# Editing a nanobody against a pyridoxamine 5'-phosphate oxidase-related protein

A helix-borne tryptophan is the landmark of this site on an FMN-binding, pyridoxamine 5'-phosphate oxidase-related protein from Actinomycetes. The binder is a 125-residue nanobody. All structures and binding changes here are computed from predicted interfaces, not measured.

Target: MRIDQITEILDRPLSQEMLARDLCRLAYVAKDGTPRNIPIAFAWNGKEAVMCTSKNAPKLASLRQNPAVAITIDTEVHPPKILLVRGTVELDEVEGIPEEYLEMNGSYEMTAEQRVEWEAEIRSLYDGMVRIVMTPTWAKLIDFETTLPSAVEELVQQRAERRRQNGDSVRSDEPGTSTS

Starting binder: DVQLVESGGGLVNPGGSLRLSCAASGRSLAGFDAGWFRQAPGKEREFVVAISNHGVTYDAVSLEGRFTISRDNAKNTVYLQINSLRPEDTAVYYCASGTIEFDDADPVEIKEAYWGQGTLVTVSS

Here is the predicted structure of the unmutated complex.
Amino acid sequence: MRIDQITEILDRPLSQEMLARDLCRLAYVAKDGTPRNIPIAFAWNGKEAVMCTSKNAPKLASLRQNPAVAITIDTEVHPPKILLVRGTVELDEVEGIPEEYLEMNGSYEMTAEQRVEWEAEIRSLYDGMVRIVMTPTWAKLIDFETTLPSAVEELVQQRAERRRQNGDSVRSDEPGTSTS
Amino acid sequence: DVQLVESGGGLVNPGGSLRLSCAASGRSLAGFDAGWFRQAPGKEREFVVAISNHGVTYDAVSLEGRFTISRDNAKNTVYLQINSLRPEDTAVYYCASGTIEFDDADPVEIKEAYWGQGTLVTVSS
Repeated sequence: MRIDQITEILDRPLSQEMLARDLCRLAYVAKDGTPRNIPIAFAWNGKEAVMCTSKNAPKLASLRQNPAVAITIDTEVHPPKILLVRGTVELDEVEGIPEEYLEMNGSYEMTAEQRVEWEAEIRSLYDGMVRIVMTPTWAKLIDFETTLPSAVEELVQQRAERRRQNGDSVRSDEPGTSTS
Repeated sequence: DVQLVESGGGLVNPGGSLRLSCAASGRSLAGFDAGWFRQAPGKEREFVVAISNHGVTYDAVSLEGRFTISRDNAKNTVYLQINSLRPEDTAVYYCASGTIEFDDADPVEIKEAYWGQGTLVTVSS
């Protein structure tokens, strides 16, 4: 997929709404060649998805061996909205705590005073972290509310016509897709 | 100093339910992950359930969804609801707070954790 196609998809208002969330599902290939799929906090910076972990996290060895990843960002409500992104990661070891970590893991329930104490504790627990920086290479936005592929729509219409002629009337299942 | 104190353990009949509490003092639980572990006599400590600061829950598959974790940051407390208790659930239950390093190939691990002293749950046979 070309960079301008990826940018067009990710710049859509719904994509930006999804990228403003703080939790995704990260798919990666473990060292044994089998898939993994984990929940992980992330922050979007305008061109890259950033995740953070401790320097000793076991997933880092797997990501060094195979940097190909995918993320899913979705709503758990009906109708669902889904952003799928594939890409590659670079691992960026840093001293101290990245601001992205504090932004993605802060609690809205904290007072300003509690947040200061929380940040101090986090800084005391880690002398450094690894930023997992995903560059998108493919994206797809799926909005079941607004998009139905033409081929599926034709199939649904053909089935509805056949069922009316035979006395049956059943709406078929419809997969939603976003187009870019 | 940070302390975690578990309560709510005791003797219960098979098929019964218990609610364990883990009260934190010395810091707010907000922004941290939490979990419950257990240790049966003569066995190693095992993971039960965890909850992230984003509300994502992680359950030990072998426990068949009988264990539910929740948190109330305003009360600085984490809860464990145990349903359909079985004699093999007899153990000391430990609360932990820290940050989760999840690796789905390995047991869930809470890094840099503070641990409670434990509360005993006994299920009569």

Numbering is sequential along each chain, without an antibody scheme. Each mutant is made from, and compared with, the running best, initially the starting binder.

## G31→D

Might G31→D be expected to bind the target more poorly? Yes, far poorer binding is expected, and the edit is dropped. In CDR1, G31 hydrogen-bonds through its backbone to target W118. The mutant cannot be placed reliably, so its contacts offer no explanation, though negative charge may be unwelcome here.

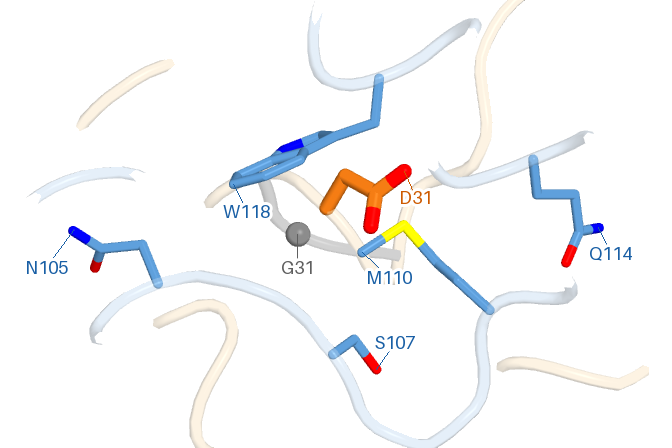
G31→D laid onto the earlier pose, with the old side chain gray, the new orange, and target N105, S107, M110, Q114 and W118 blue. These views use one predicted model apiece and draw its polar contacts as dashes; the discussion ignores those that don't recur across predictions.

## Y58→A

Does Y58→A give the target a stronger predicted partner? Yes, and it becomes the running best. The CDR2 tyrosine rests against target P39, whereas alanine makes no lasting contact. Meanwhile, binder E101 gains packing against target T53 and a hydrogen bond to the target's S54 backbone. Removing the bulky ring may let the binder settle better.

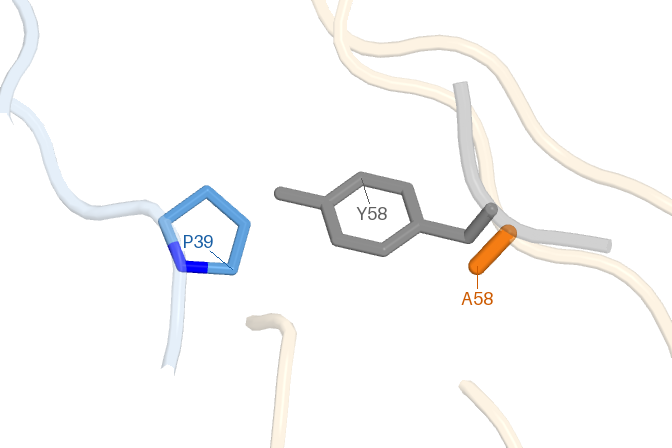
Y58→A beside target P39.

## A113→L

True or false: A113→L weakens predicted binding? False, it strengthens it, and the edit is kept. Alanine at this CDR3 position has no steady partner, but leucine reaches target L125, plausibly shielding nonpolar surface from water. Binder V108, E109 and K111 also gain contacts, although a few others are lost.

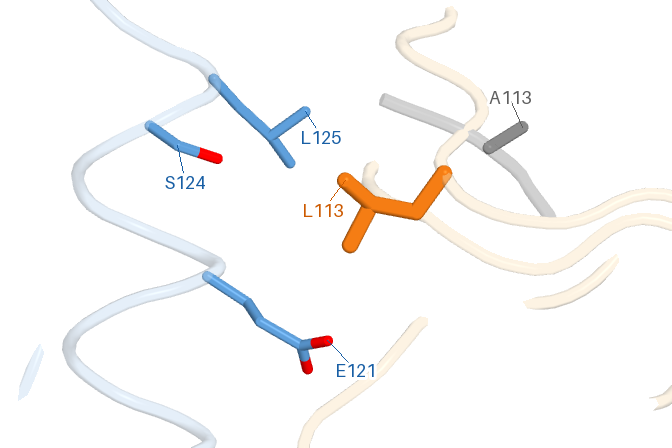
A113→L near target E121, S124 and L125, with the old binder laid onto the new pose.

## D104→E

Is predicted binding stronger or weaker with D104→E? Neither; it is about equal, and the running best stands. Both acids form a salt bridge with target R36. The longer glutamate also lies against that arginine, but binder F102 and D103 lose contacts with target K59, perhaps cancelling the gain.

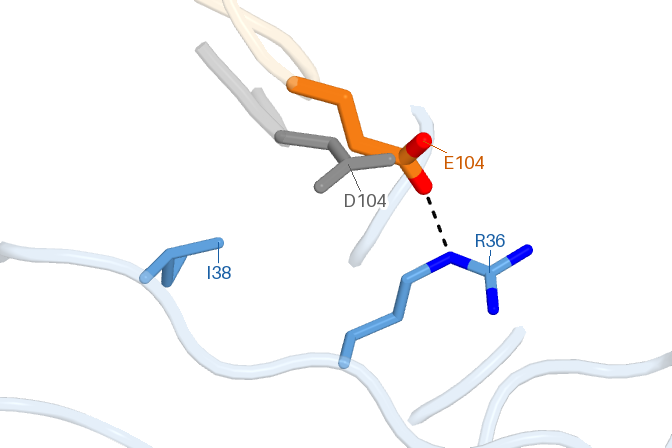
D104→E beside target R36 and I38.

## G31→E

Does G31→E help, hurt or make no difference? It hurts predicted binding greatly and is discarded. Glycine's backbone bond to target W118 gives way to a complex too uncertain to interpret. With both acids faring alike, charge is a suspect, possibly because CDR1 already faces acidic target residues such as E121.

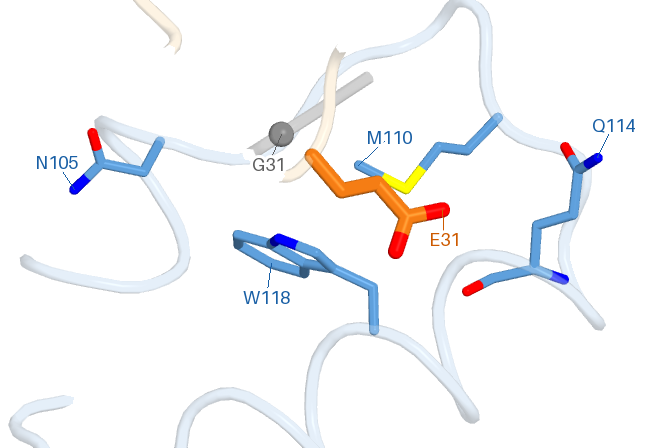
G31→E laid onto the earlier pose, near target N105, M110, Q114 and W118.

## A30→I, D104→E and A105→D

What do A30→I, D104→E and A105→D do together? Nothing notable; predicted binding holds steady, and the set is not kept. Isoleucine presses against target M110, which A30 only grazes. Binder E104 preserves the salt bridge to target R36, and binder position 105 has no steady contact either way.

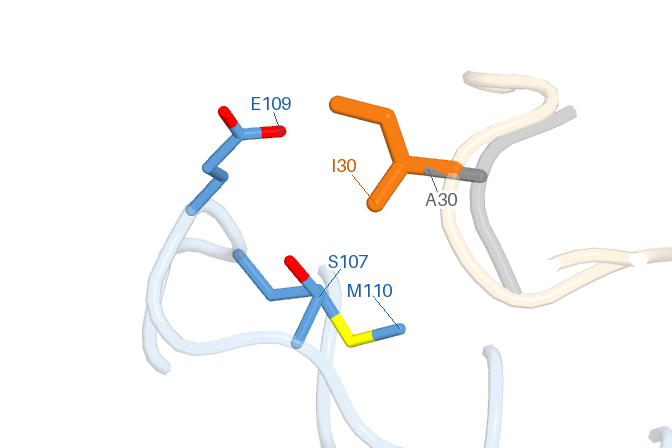
A30→I near target S107, E109 and M110.

## E109→D

Might the binder's E109→D be expected to weaken binding? No; binding should be similar, so glutamate stays. The shorter aspartate touches target S54 but loses the hydrogen bond to it. Bonds from binder E101 and K111 to the target backbone also disappear, and the contacts do not explain why this costs so little.

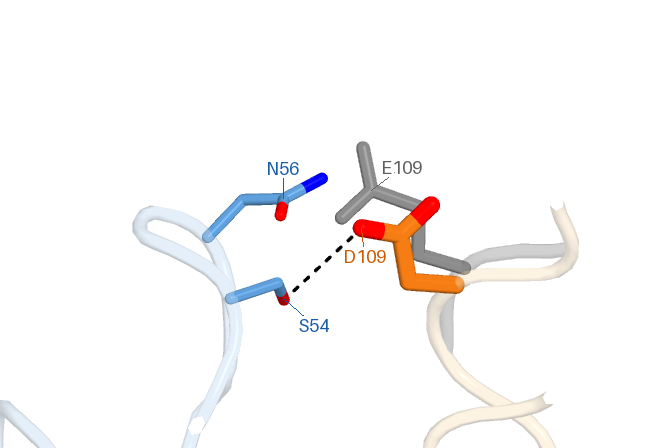
Binder E109→D beside target S54 and N56.

## D103→G

Is D103→G predicted to make a stronger partner than the running best? No, an equivalent one, which is set aside. Aspartate contacts target P58 and holds target K59 by a salt bridge and a bond to its backbone; glycine merely brushes target I38. New contacts from binder N73, E101 and D104 may compensate.

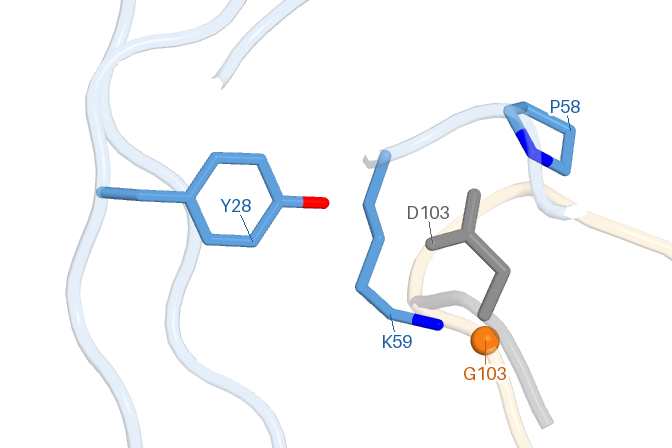
D103→G near target Y28, P58 and K59.

## A30→I, D104→E and P107→G

True or false: combining A30→I, D104→E and P107→G weakens the binder? False; predicted binding barely shifts, and the running best remains. Here I30 leans on target E109, while binder E104 keeps its salt bridge and adds packing against target Y28 and R36. Neither residue at binder position 107 engages the target steadily, and binder V108 and K111 each lose a contact.

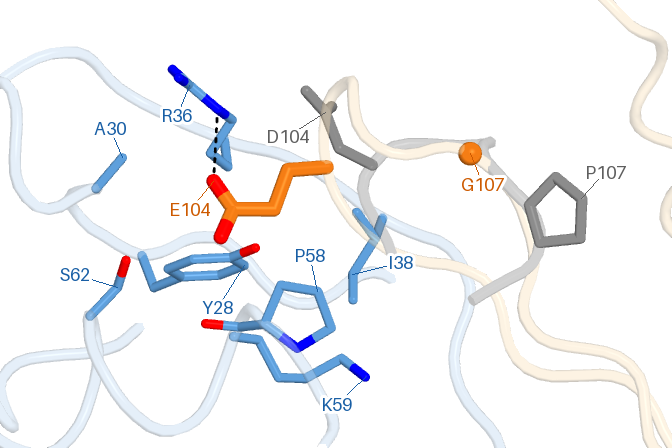
D104→E and P107→G with target residues including Y28, R36, I38, P58 and K59.

## R27→K, G31→I and L113→W

Stronger or weaker: which describes R27→K, G31→I and L113→W together? Far weaker, by prediction, so none is kept. Lysine retains arginine's salt bridge to target E121 and adds one to target E117. Isoleucine keeps the backbone bond to target W118 and meets target M110. Tryptophan spreads beyond target L125 to E121 and I122, while binder F32 loses its hold on I122. The large ring may displace F32, but no single edit can be blamed.

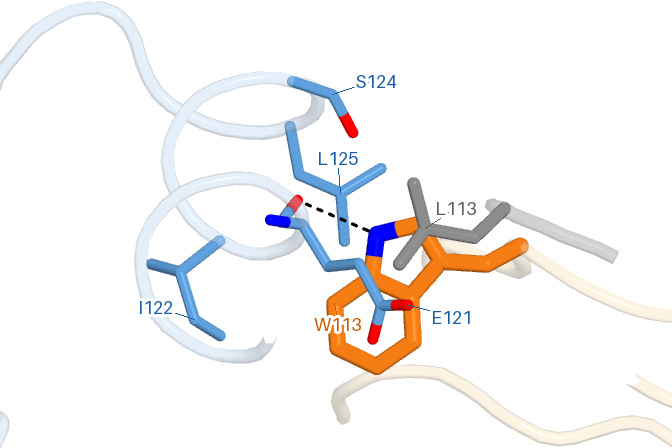
L113→W against target E121, I122, S124 and L125.

## H54→Y, T99→S and K111→R

How do H54→Y, T99→S and K111→R rate: helpful, harmful or neutral? Very harmful to predicted binding, and the set is dropped. In CDR2, histidine nestles among target D22, L23 and N105 and hydrogen-bonds to the target's M104 backbone. The larger tyrosine only skims target A41, N105 and Y108. Binder S99 and R111 preserve most earlier contacts, so losing histidine is the likeliest cause, though it is not tested alone.

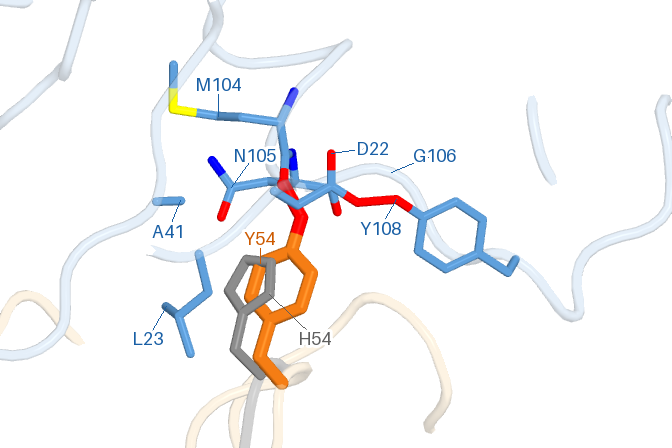
H54→Y among target residues including D22, L23, A41, M104, N105 and Y108.

## V108→S

What does V108→S do to predicted binding? Nothing of note, so valine stays. The small, polar serine sits against target P58 as valine does, suggesting that this contact does not require a hydrophobic side chain.

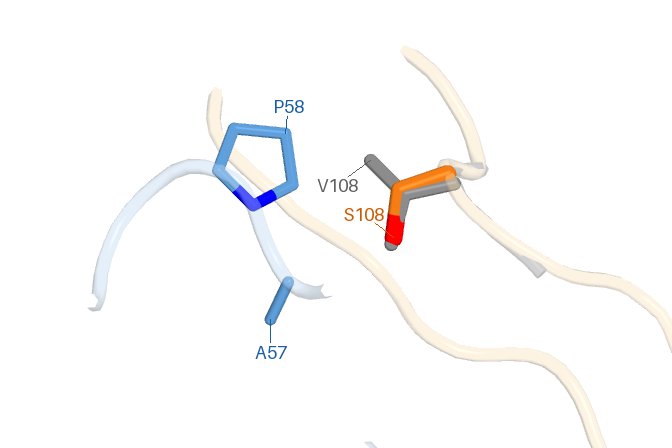
V108→S beside target A57 and P58.

## V56→I

Should V56→I be expected to bind more poorly? No; similar binding is expected, and valine is retained. Both branched side chains cover the target's nonpolar L23 and P39, so the extra carbon finds no new partner. Elsewhere, binder D104 gains a contact and V108 loses one.

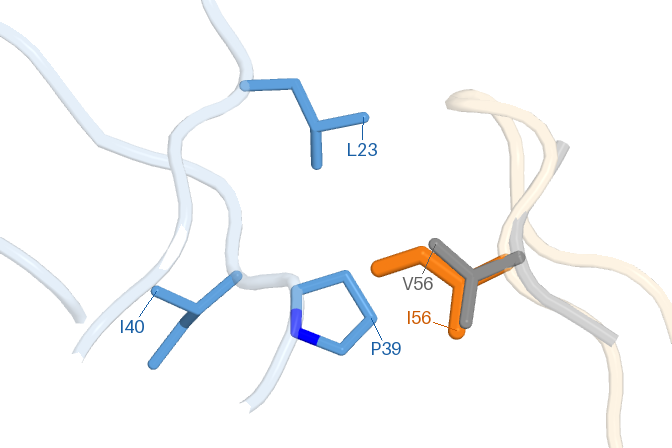
V56→I near target L23, P39 and I40.

## G31→Q

Does G31→Q offer the target a stronger partner? No, an equivalent one is predicted, and glycine stays. Glutamine preserves the backbone bond to target W118 and lays its side chain against target M110 and W118. Since it is nearly glutamate's size, the acids probably suffer from their charge rather than their bulk.

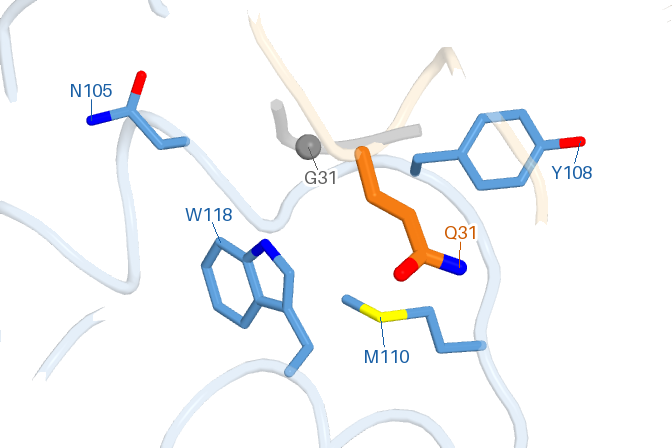
G31→Q near target N105, Y108, M110 and W118.

## S28→T, D104→E and D106→G

True or false: S28→T, D104→E and D106→G make a weaker binder? False; it is predicted to be stronger, and all three enter the running best. Threonine rests on target Q114, which serine hardly reaches. Glutamate keeps the salt bridge to target R36, packs against it and hydrogen-bonds to target Y28. Binder position 106 has no steady contact before or after, though glycine may let the loop relax. D104→E alone is neutral, so the gain seems to need at least one companion edit.

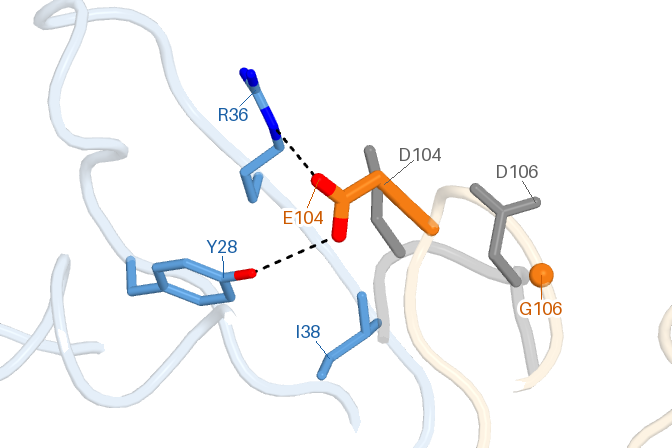
D104→E and D106→G with target Y28, R36 and I38.

## T99→S

Which word fits T99→S, stronger or weaker? Neither; predicted binding is about equal, and threonine stays. Serine keeps the packing and hydrogen bond with target Y126 and adds a bond to target Y101. Threonine's methyl group seems dispensable, which supports suspecting H54→Y in the earlier triple mutant.

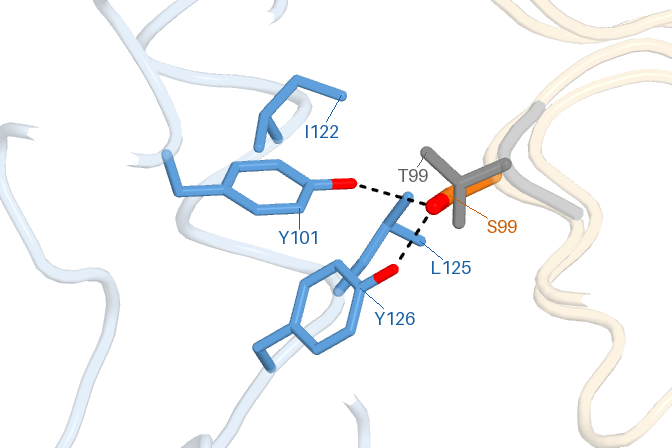
T99→S among target Y101, I122, L125 and Y126.

## A105→D

Is A105→D helpful, harmful or neutral? Neutral for predicted binding, and it is not adopted. Neither side chain makes a lasting target contact, so the added charge probably stays in water.

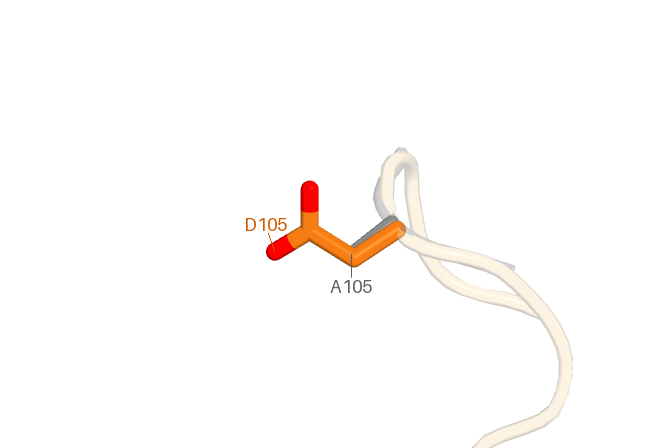
A105→D, with no target residue close enough to draw.

## The final design

The overall best carries S28→T, Y58→A, D104→E, D106→G and A113→L. Its interface is confidently modelled, and it is predicted to bind far better than the start.

Final binder: DVQLVESGGGLVNPGGSLRLSCAASGRTLAGFDAGWFRQAPGKEREFVVAISNHGVTADAVSLEGRFTISRDNAKNTVYLQINSLRPEDTAVYYCASGTIEFDEAGPVEIKELYWGQGTLVTVSS

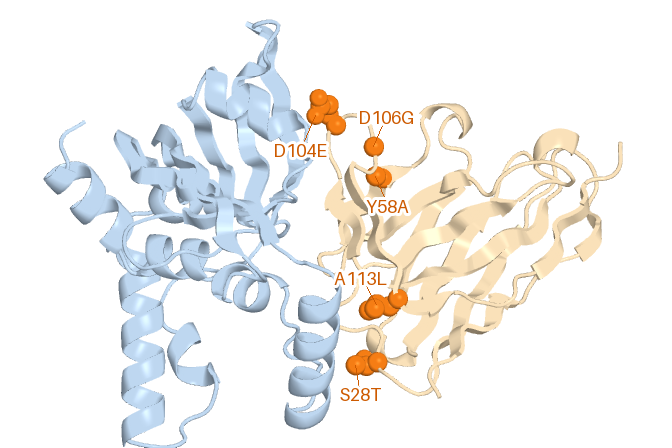
The final complex, with the target pale blue, the binder pale orange and side chains that differ from the start as orange spheres.

## What this target wants

Along the target helix bearing W118, I122 and L125, the predictions favor nonpolar cover from binder F32 and L113, with binder R27 pairing with target E121. In CDR2, they favor histidine at 54, a branched hydrophobe at 56 and alanine over tyrosine at 58.

In CDR3, the favored design sets acids against the target's basic residues: binder E101 meets K59, and binder E104 meets R36. Glutamate at 104 comes out ahead only in the mutant that also carries T28 and G106. A small hydroxyl side chain at binder position 99 suits target Y126, while binder positions 103, 105, 108 and 109 tolerate the edits tried.

Above all, the predictions argue against an acid at binder position 31, where glycine or neutral glutamine serves. They also caution against larger rings at 54 and 113, although that evidence comes only from combined edits.